Side-chain swaps in a minibinder against an HPt domain

The target was an HPt domain-containing protein from Bordetella.

Target sequence: MLLDLQTLAELYPDRAGRCQFLRRAVEILRDDRRDLRRALAGRACARAGDLAHRIQGSVAFLTGQPEQAASLLQPLARAIKQGLPPGSQQVQDIAQAHLLALESTIEKTIGELEP

Starting minibinder: MSRRKKVRKILKEIAQLLKELLEAVEKALPGSSEEEKKKAKDEVYDSVFDIMVDVYMEALKEQ

Backbone model:
Amino acid sequence: MLLDLQTLAELYPDRAGRCQFLRRAVEILRDDRRDLRRALAGRACARAGDLAHRIQGSVAFLTGQPEQAASLLQPLARAIKQGLPPGSQQVQDIAQAHLLALESTIEKTIGELEP
Amino acid sequence: MSRRKKVRKILKEIAQLLKELLEAVEKALPGSSEEEKKKAKDEVYDSVFDIMVDVYMEALKEQ
Repeated sequence: MLLDLQTLAELYPDRAGRCQFLRRAVEILRDDRRDLRRALAGRACARAGDLAHRIQGSVAFLTGQPEQAASLLQPLARAIKQGLPPGSQQVQDIAQAHLLALESTIEKTIGELEP
Repeated sequence: MSRRKKVRKILKEIAQLLKELLEAVEKALPGSSEEEKKKAKDEVYDSVFDIMVDVYMEALKEQ
């Protein structure tokens, strides 16, 4: 999943400002992903659901691909609503792996923008 | 103006607000440490990021 670099450049034409925004955005995403993992491990389903919804919106905004964000996070949101039934670990692992990949893409982009 | 164009205009206005808020934080804390300035700026980024996500996602729901 790729960043919507065209929209980001339109919103933040200044390269330094765009880099600063992305630096904070990746920290927010990383914190939310880690919080989600902890909430799932503790079976805190109400909090996990809130985090999954928040992360879906963040991914949709950052990538400009709301359908792909939904495809990634809605299966997890459904598993959470069902109380994390047996077999839901695969859905959790898929979401974590894709979010980690997006964080890496953001870090790479930041590295390309830094002087 | 189309809905996508309106959303992008609103997002641009929010991005300009972020820039102005960050400048205001810098001016309000001239004697503060770099750590204190960073913390204040991070809070502004967090708030603005949440607003931008909400605006973007609300525009999608009108479909």

All structures and effects described here came from computation, and none was measured at the bench.

The first mutant carried M52F, in the binder's second helix. In this binder, the swap was predicted to reduce binding sharply. The methionine had rested against the target's F21 and F61. The phenylalanine kept F61 but traded F21 for the target's L11, and other contacts fell away, including binder A15 with target Y12 and binder V53 with target F61. A flexible methionine can bend around aromatic rings, whereas a rigid ring of its own probably forced the neighbors to adjust. The starting design remained the parent sequence, the best so far and the base for the next swap.

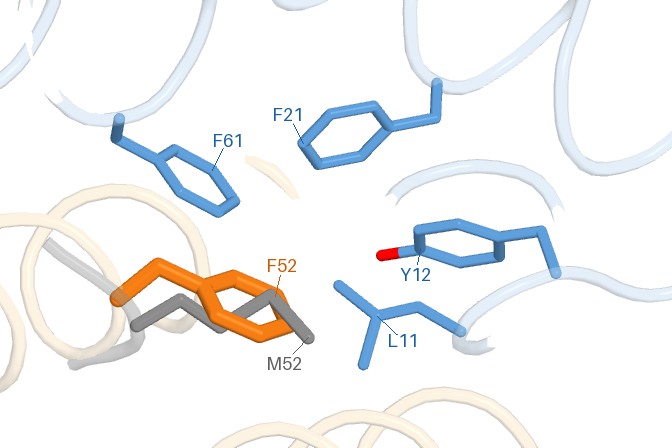
M52F beside target L11, Y12, F21 and F61, with the old side chain gray, the new one orange and target residues blue, as in all the close-ups. Only one of the repeated predictions is pictured each time, with dashes for its possible hydrogen bonds; a bond that most other predictions lack is treated as absent in the text.

Next came L11F, in the binder's first helix. Predicted engagement of the target by this variant waned. The leucine had touched the target's own L11, and the phenylalanine reached target F61 as well. Some contacts formed elsewhere, but binder A15 again parted from target Y12. The extra reach may have come at the cost of the fit nearby, and the leucine stayed.

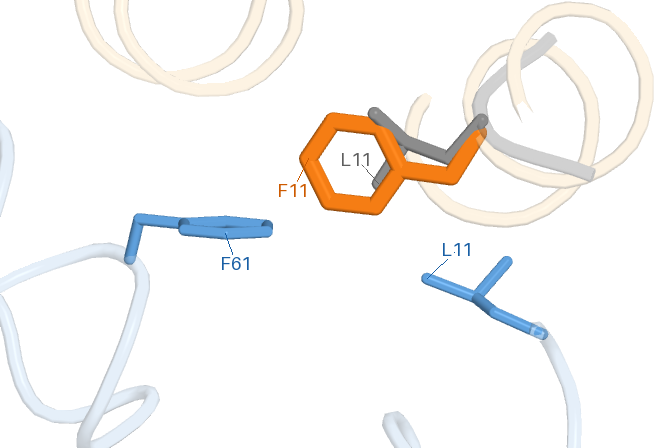
L11F with target L11 and F61.

As far as binding the target went, Y56V, in the second helix, was computed to be detrimental. The tyrosine had covered target A60 and F61, while the valine reached only F61. Binder V53 also lost F61, and a few new contacts elsewhere did not make up the difference. A short, branched side chain probably covered too little of this nonpolar patch.

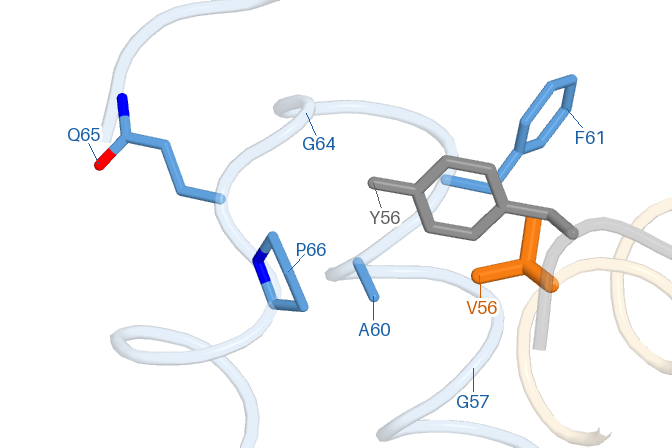
Y56V with target G57, A60, F61 and the G64 to P66 stretch.

The swap F49D, in the middle of the second helix, greatly reduced predicted binding. The phenylalanine had sat among target F21, A25, I28, S58, F61 and L62, a largely hydrophobic pocket. With aspartate, the complex could not be modelled reliably, so there were no new contacts to read. Burying a carboxylate without a partner is costly, and that, with the loss of the ring, was the likely cause.

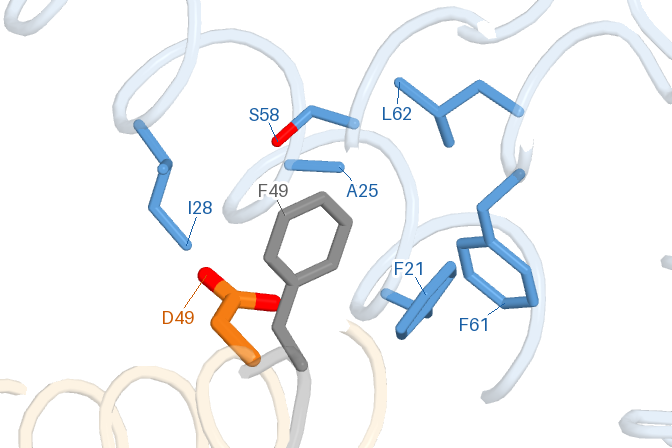
F49D laid onto the parent's pose, among target F21, A25, I28, S58, F61 and L62.

With F49Y at the same position, modelled engagement of the target fell steeply. The tyrosine still lay against target F21, A25, I28 and F61, and it hydrogen bonded to S58. It lost target L62, however, and binder D46 came away from target I28. The pocket seemed to have little room for an added hydroxyl, even one that found a partner. F49 was retained.

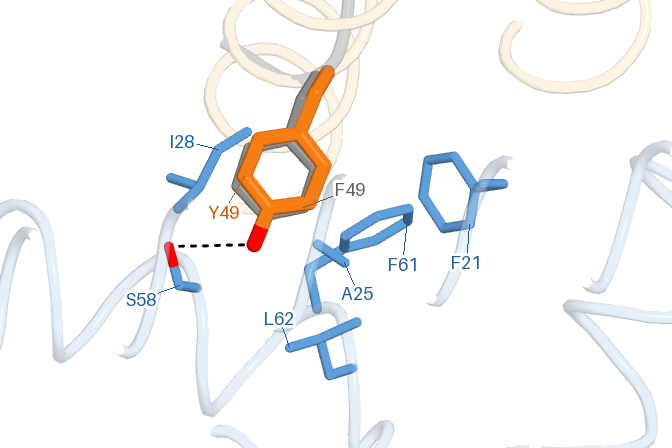
F49Y in the pocket formed by target F21, A25, I28, S58, F61 and L62.

The next mutant combined R8Y, L11M, M52F and Y56L. For binding, the set was predicted to be strongly detrimental. Binder Y8 replaced a salt bridge to target E10 with a hydrogen bond and packing, and also touched T7. Binder M11 added target T7 and F61, L56 added G57, and F52 held only F61. M52F had been damaging alone and may have been so here, but the share of each swap could not be separated. The parent sequence was unchanged.

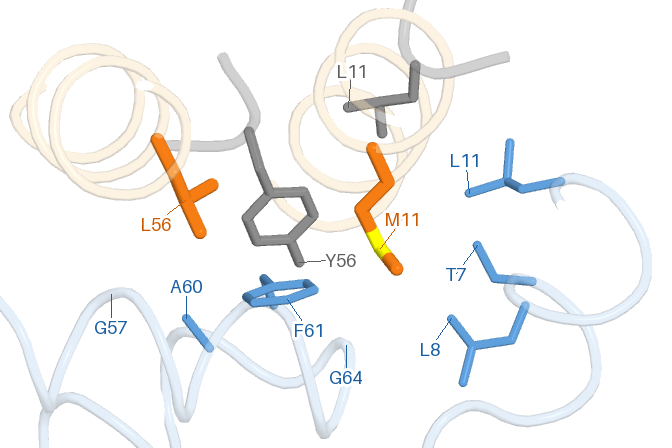
Y56L and L11M with target T7, L8, L11, G57, A60 and F61.

In the binder's first helix, L18E boosted predicted binding. The leucine had simply leaned on Y12, in a target loop. The glutamate kept that contact and added a hydrogen bond to it, while binder K12 and M52 both picked up target L11. A tyrosine offers a hydroxyl as well as a ring, and glutamate appeared able to make use of that polar group. This mutant became the parent sequence.

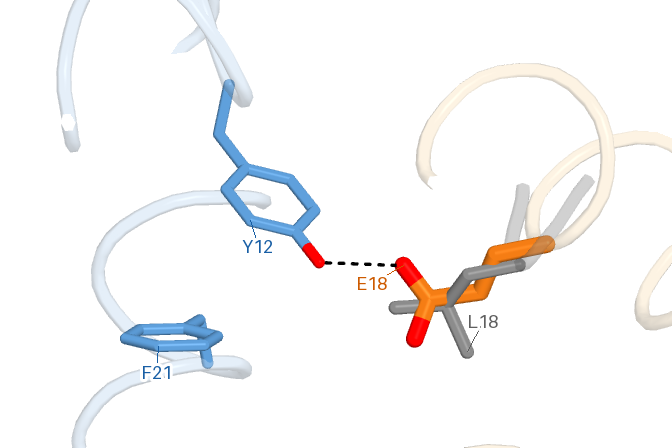
L18E with target Y12 and F21.

Engagement of the target by the Y45M variant, altered in the second helix, intensified in the model. Tyrosine and methionine both lay against target Q20 and R24, so the contacts did not explain the gain. Possibly the flexible methionine settled more easily along those long side chains. Y45M joined L18E in the parent sequence.

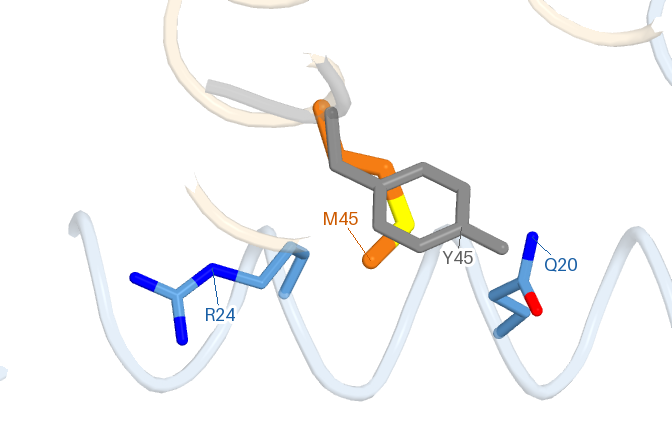
Y45M with target Q20 and R24.

Taken together, K12Q, E18K, L22W and Y56F were expected to be very detrimental to binding. Binder Q12 only grazed the target's L11, which the lysine had pressed against, and K18 lost the hydrogen bond to target Y12. Binder F56 still covered target A60 and F61 but lacked the hydroxyl that, in this parent, bonded to the A60 backbone. Binder W22 gained target Q20 as M45 lost it. The missing hydrogen bonds were plausible causes, though neither was isolated here, and the set was dropped.

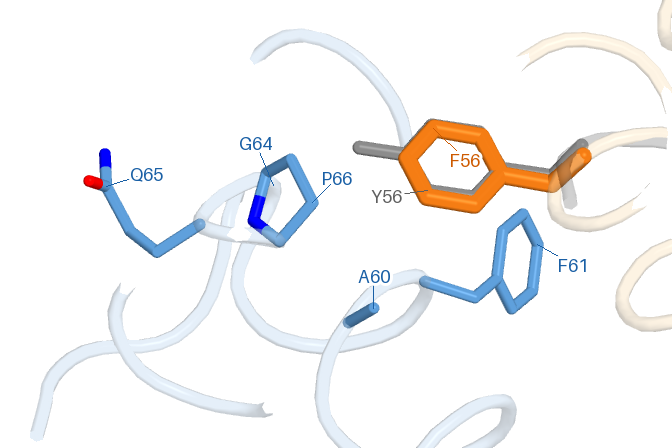
Y56F with target A60, F61, G64, Q65 and P66.

In this binder, the combination of L11S, E18L, D46E and L60V cut predicted binding severely. Binder E46 preserved the aspartate's salt bridge to target R24 and its contact with I28. The smaller S11 and V60 largely withdrew from target L11 and P66, respectively, and L18 could not hydrogen bond to target Y12. The binder also shifted on the target. Several supports had gone at once, so the conservative D46E could not be judged on its own.

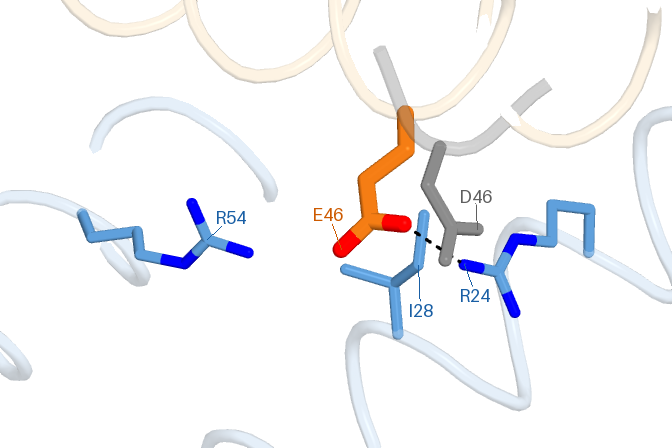
D46E with target R24, I28 and R54.

Predicted engagement by the V7T variant persisted essentially unchanged. Neither valine nor threonine at this first-helix position made lasting contact with the target. A swap of similar size away from the interface had little to alter, and the parent sequence kept its valine.

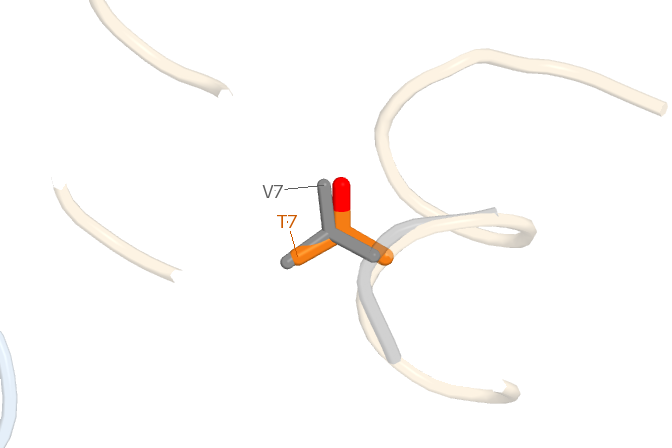
V7T, with no target residue near enough to be drawn.

As far as binding went, the mutant with E18V, M45Y, D46I and V53F was computed to be much poorer. Binder V18 left target Y12, I46 gave up the salt bridge to target R24, and Y45 moved off target Q20 toward F21 and I28. Binder V53 had fitted against target G57, S58 and F61, but F53 met Q56 and A70 instead, in a shifted pose. A glycine in a target helix lets a partner come very close, so a large ring may not have fitted there, although the other swaps clouded that reading. None was kept.

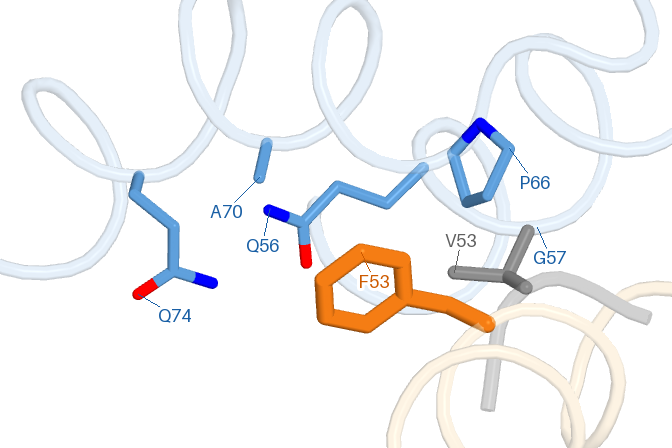
V53F with target Q56, G57, P66, A70 and Q74, the parent binder laid onto the new pose.

The single swap L22Y, in the first helix, reduced modelled binding substantially. The leucine had only brushed target Q20, and the tyrosine made fuller contact with it. Elsewhere, binder R8 gained a hydrogen bond to target T7, and binder D42 lost its salt bridge to target R24. These changes did not clearly account for so large a drop. Like the earlier tryptophan, a big ring here added contact without yielding a better design.

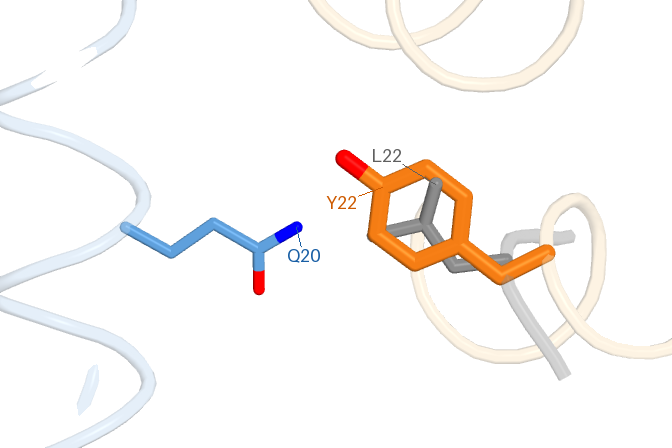
L22Y with target Q20.

Engagement of the target by the E18I variant was predicted to wane markedly. The glutamate's hydrogen bond to target Y12 vanished, and the isoleucine made no consistent contact in its place. The only gain was between binder M45 and target F21. As a lone swap, this supported the inference from L18E that position 18 benefited from a polar group able to reach Y12. The glutamate stayed.

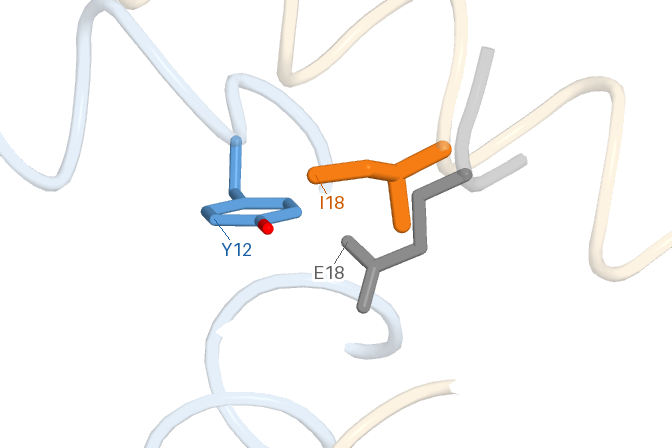
E18I with target Y12.

For binding the target, L11P, A15R, E18D and Y56L together were highly detrimental in the prediction. No dependable arrangement of the complex emerged. In the parent, binder L11 and A15 had met the target's L11, A15 and E18 had met its Y12, and Y56 had covered its A60 and F61. Proline disrupts helices, arginine needs far more room than alanine, and aspartate has less reach than glutamate. Any of these, or the lost ring at 56, could have contributed.

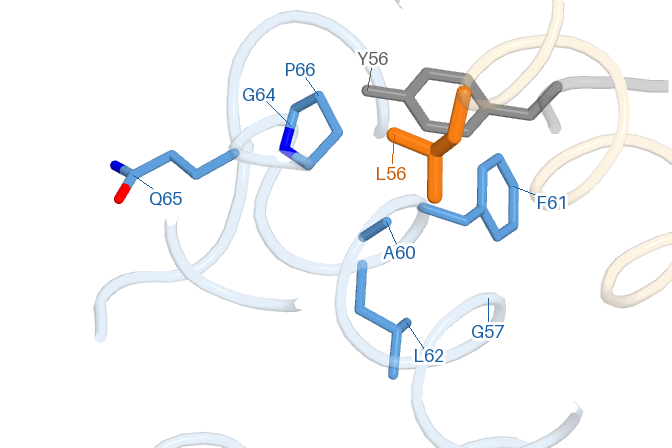
Y56L laid onto the parent's pose, with target G57, A60, F61, L62 and P66.

Introducing A15E, D42E, M52I and V53T also lowered predicted binding greatly. Again the binder could not be placed with any certainty. Binder A15 had sat against target L11 and Y12, M52 against L11 and F61, and V53 against G57, S58 and F61, while D42 had paired with target R24. Adding charge at 15, branching at 52 and a hydroxyl at 53 may have spoiled the close nonpolar fit, but no one swap could be blamed. The parent sequence stood.

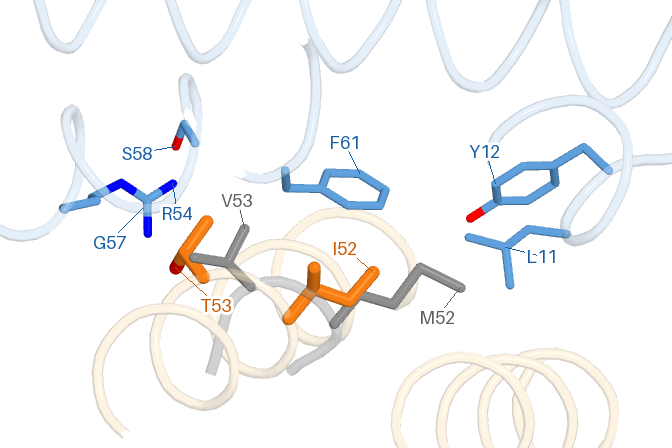
V53T and M52I with target L11, Y12, R54, G57, S58 and F61.

With D42N, in the second helix, computed engagement remained about the same. The asparagine still rested on target R24 but could not form the aspartate's salt bridge. Binder K38 also ceased to lie near that arginine, easing a like-charge approach. The effects may have cancelled, or the bridge may have mattered little with binder D46 also paired to R24. The swap was not adopted on this showing.

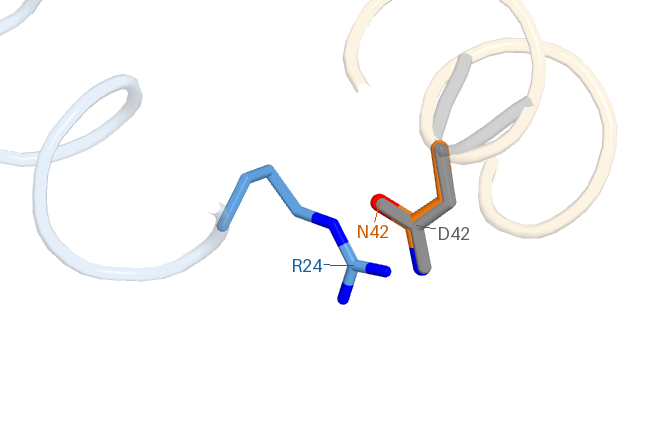
D42N with target R24.

As far as binding went, the set R8Y, L22T, M45T and F49N was predicted to be detrimental. Binder Y8 lost the salt bridge to target E10, and T22 was out of contact. Binder N49 retained only F21 and I28 of the target's pocket. In return, binder T45 and D42 hydrogen bonded to target Q20, and T45 and M52 reached target F21. Those gains might explain why the loss was milder than with F49D or F49Y, though that comparison involved different parents. The set was discarded.

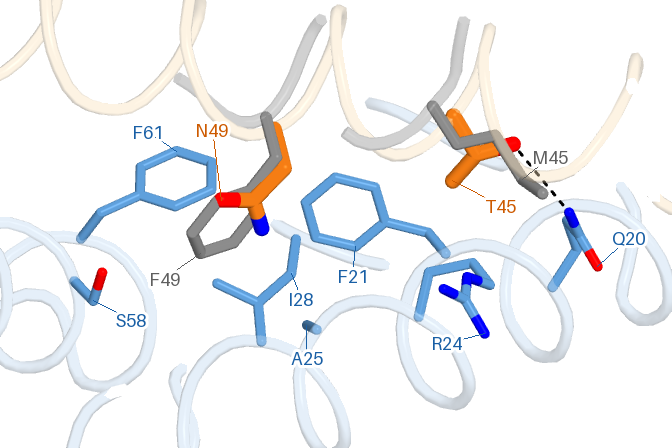
F49N and M45T with target Q20, F21, R24, A25, I28, S58 and F61.

In this binder, P30A, D42N, E43K and A59G together boosted predicted binding. Position 30, in the binder's loop, and positions 43 and 59, in its second helix, had no sustained contact with the target before or after. Binder N42 behaved as it had alone, resting on target R24 without a salt bridge, and binder K38 was again clear of that arginine. Since D42N alone had been neutral, the gain presumably involved the other swaps, perhaps through the binder's shape or overall charge, but the contacts did not show how. All four were carried forward.

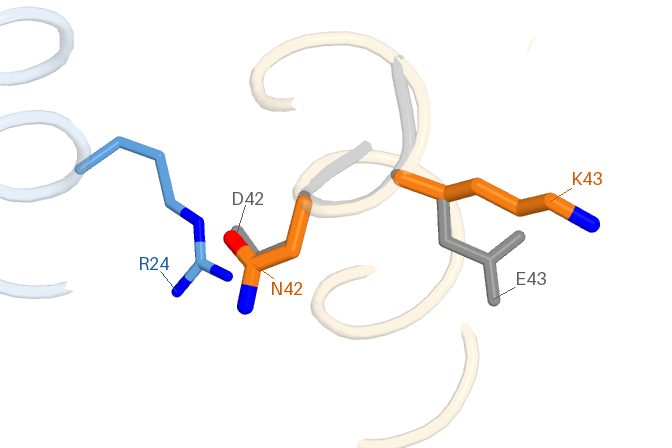
D42N and E43K with target R24.

That mutant was the best design overall. It differed from the start by L18E, P30A, D42N, E43K, Y45M and A59G, and it was predicted to bind far better, with a confidently modelled interface.

Final sequence: MSRRKKVRKILKEIAQLEKELLEAVEKALAGSSEEEKKKAKNKVMDSVFDIMVDVYMEGLKEQ

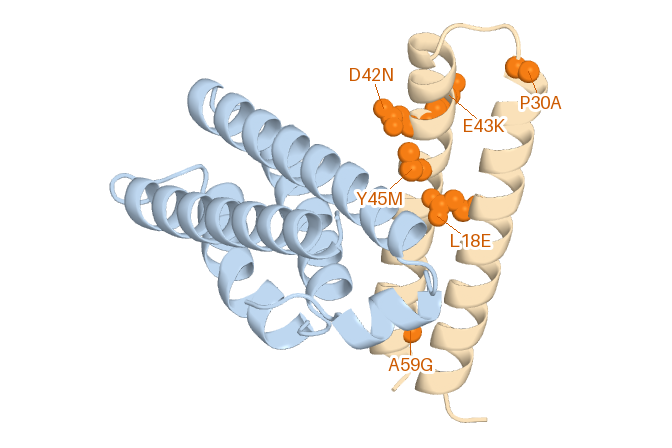
The final complex, with the target pale blue, the binder pale orange and the side chains that differ from the start as orange spheres.

The predictions favored a nonpolar core on the binder's second helix. It centered on a phenylalanine at 49, in the pocket lined by target F21, A25, I28, S58, F61 and L62. Around it lay a flexible methionine at 52 against target F61, a compact valine at 53 against G57 and S58, and a tyrosine at 56 over A60 and F61. Methionine was preferred to tyrosine at 45, along target Q20 and R24. On the first helix, the favored design had leucine at 11 and alanine at 15 against the target's L11, and a glutamate at 18 that hydrogen bonded to its Y12.

Salt bridges from binder R8, D46 and D50 to target E10, R24 and R54 bordered this core, and binder M57 and L60 extended it to target A60 and P66, although none of these was tested alone. The charge at binder position 42 was dispensable. The predictions argued against charge or added polarity at 49, aromatic rings at 11, 22 and 52, a small side chain at 56 and a nonpolar one at 18. Extra contact from a larger side chain was repeatedly not enough to improve predicted binding.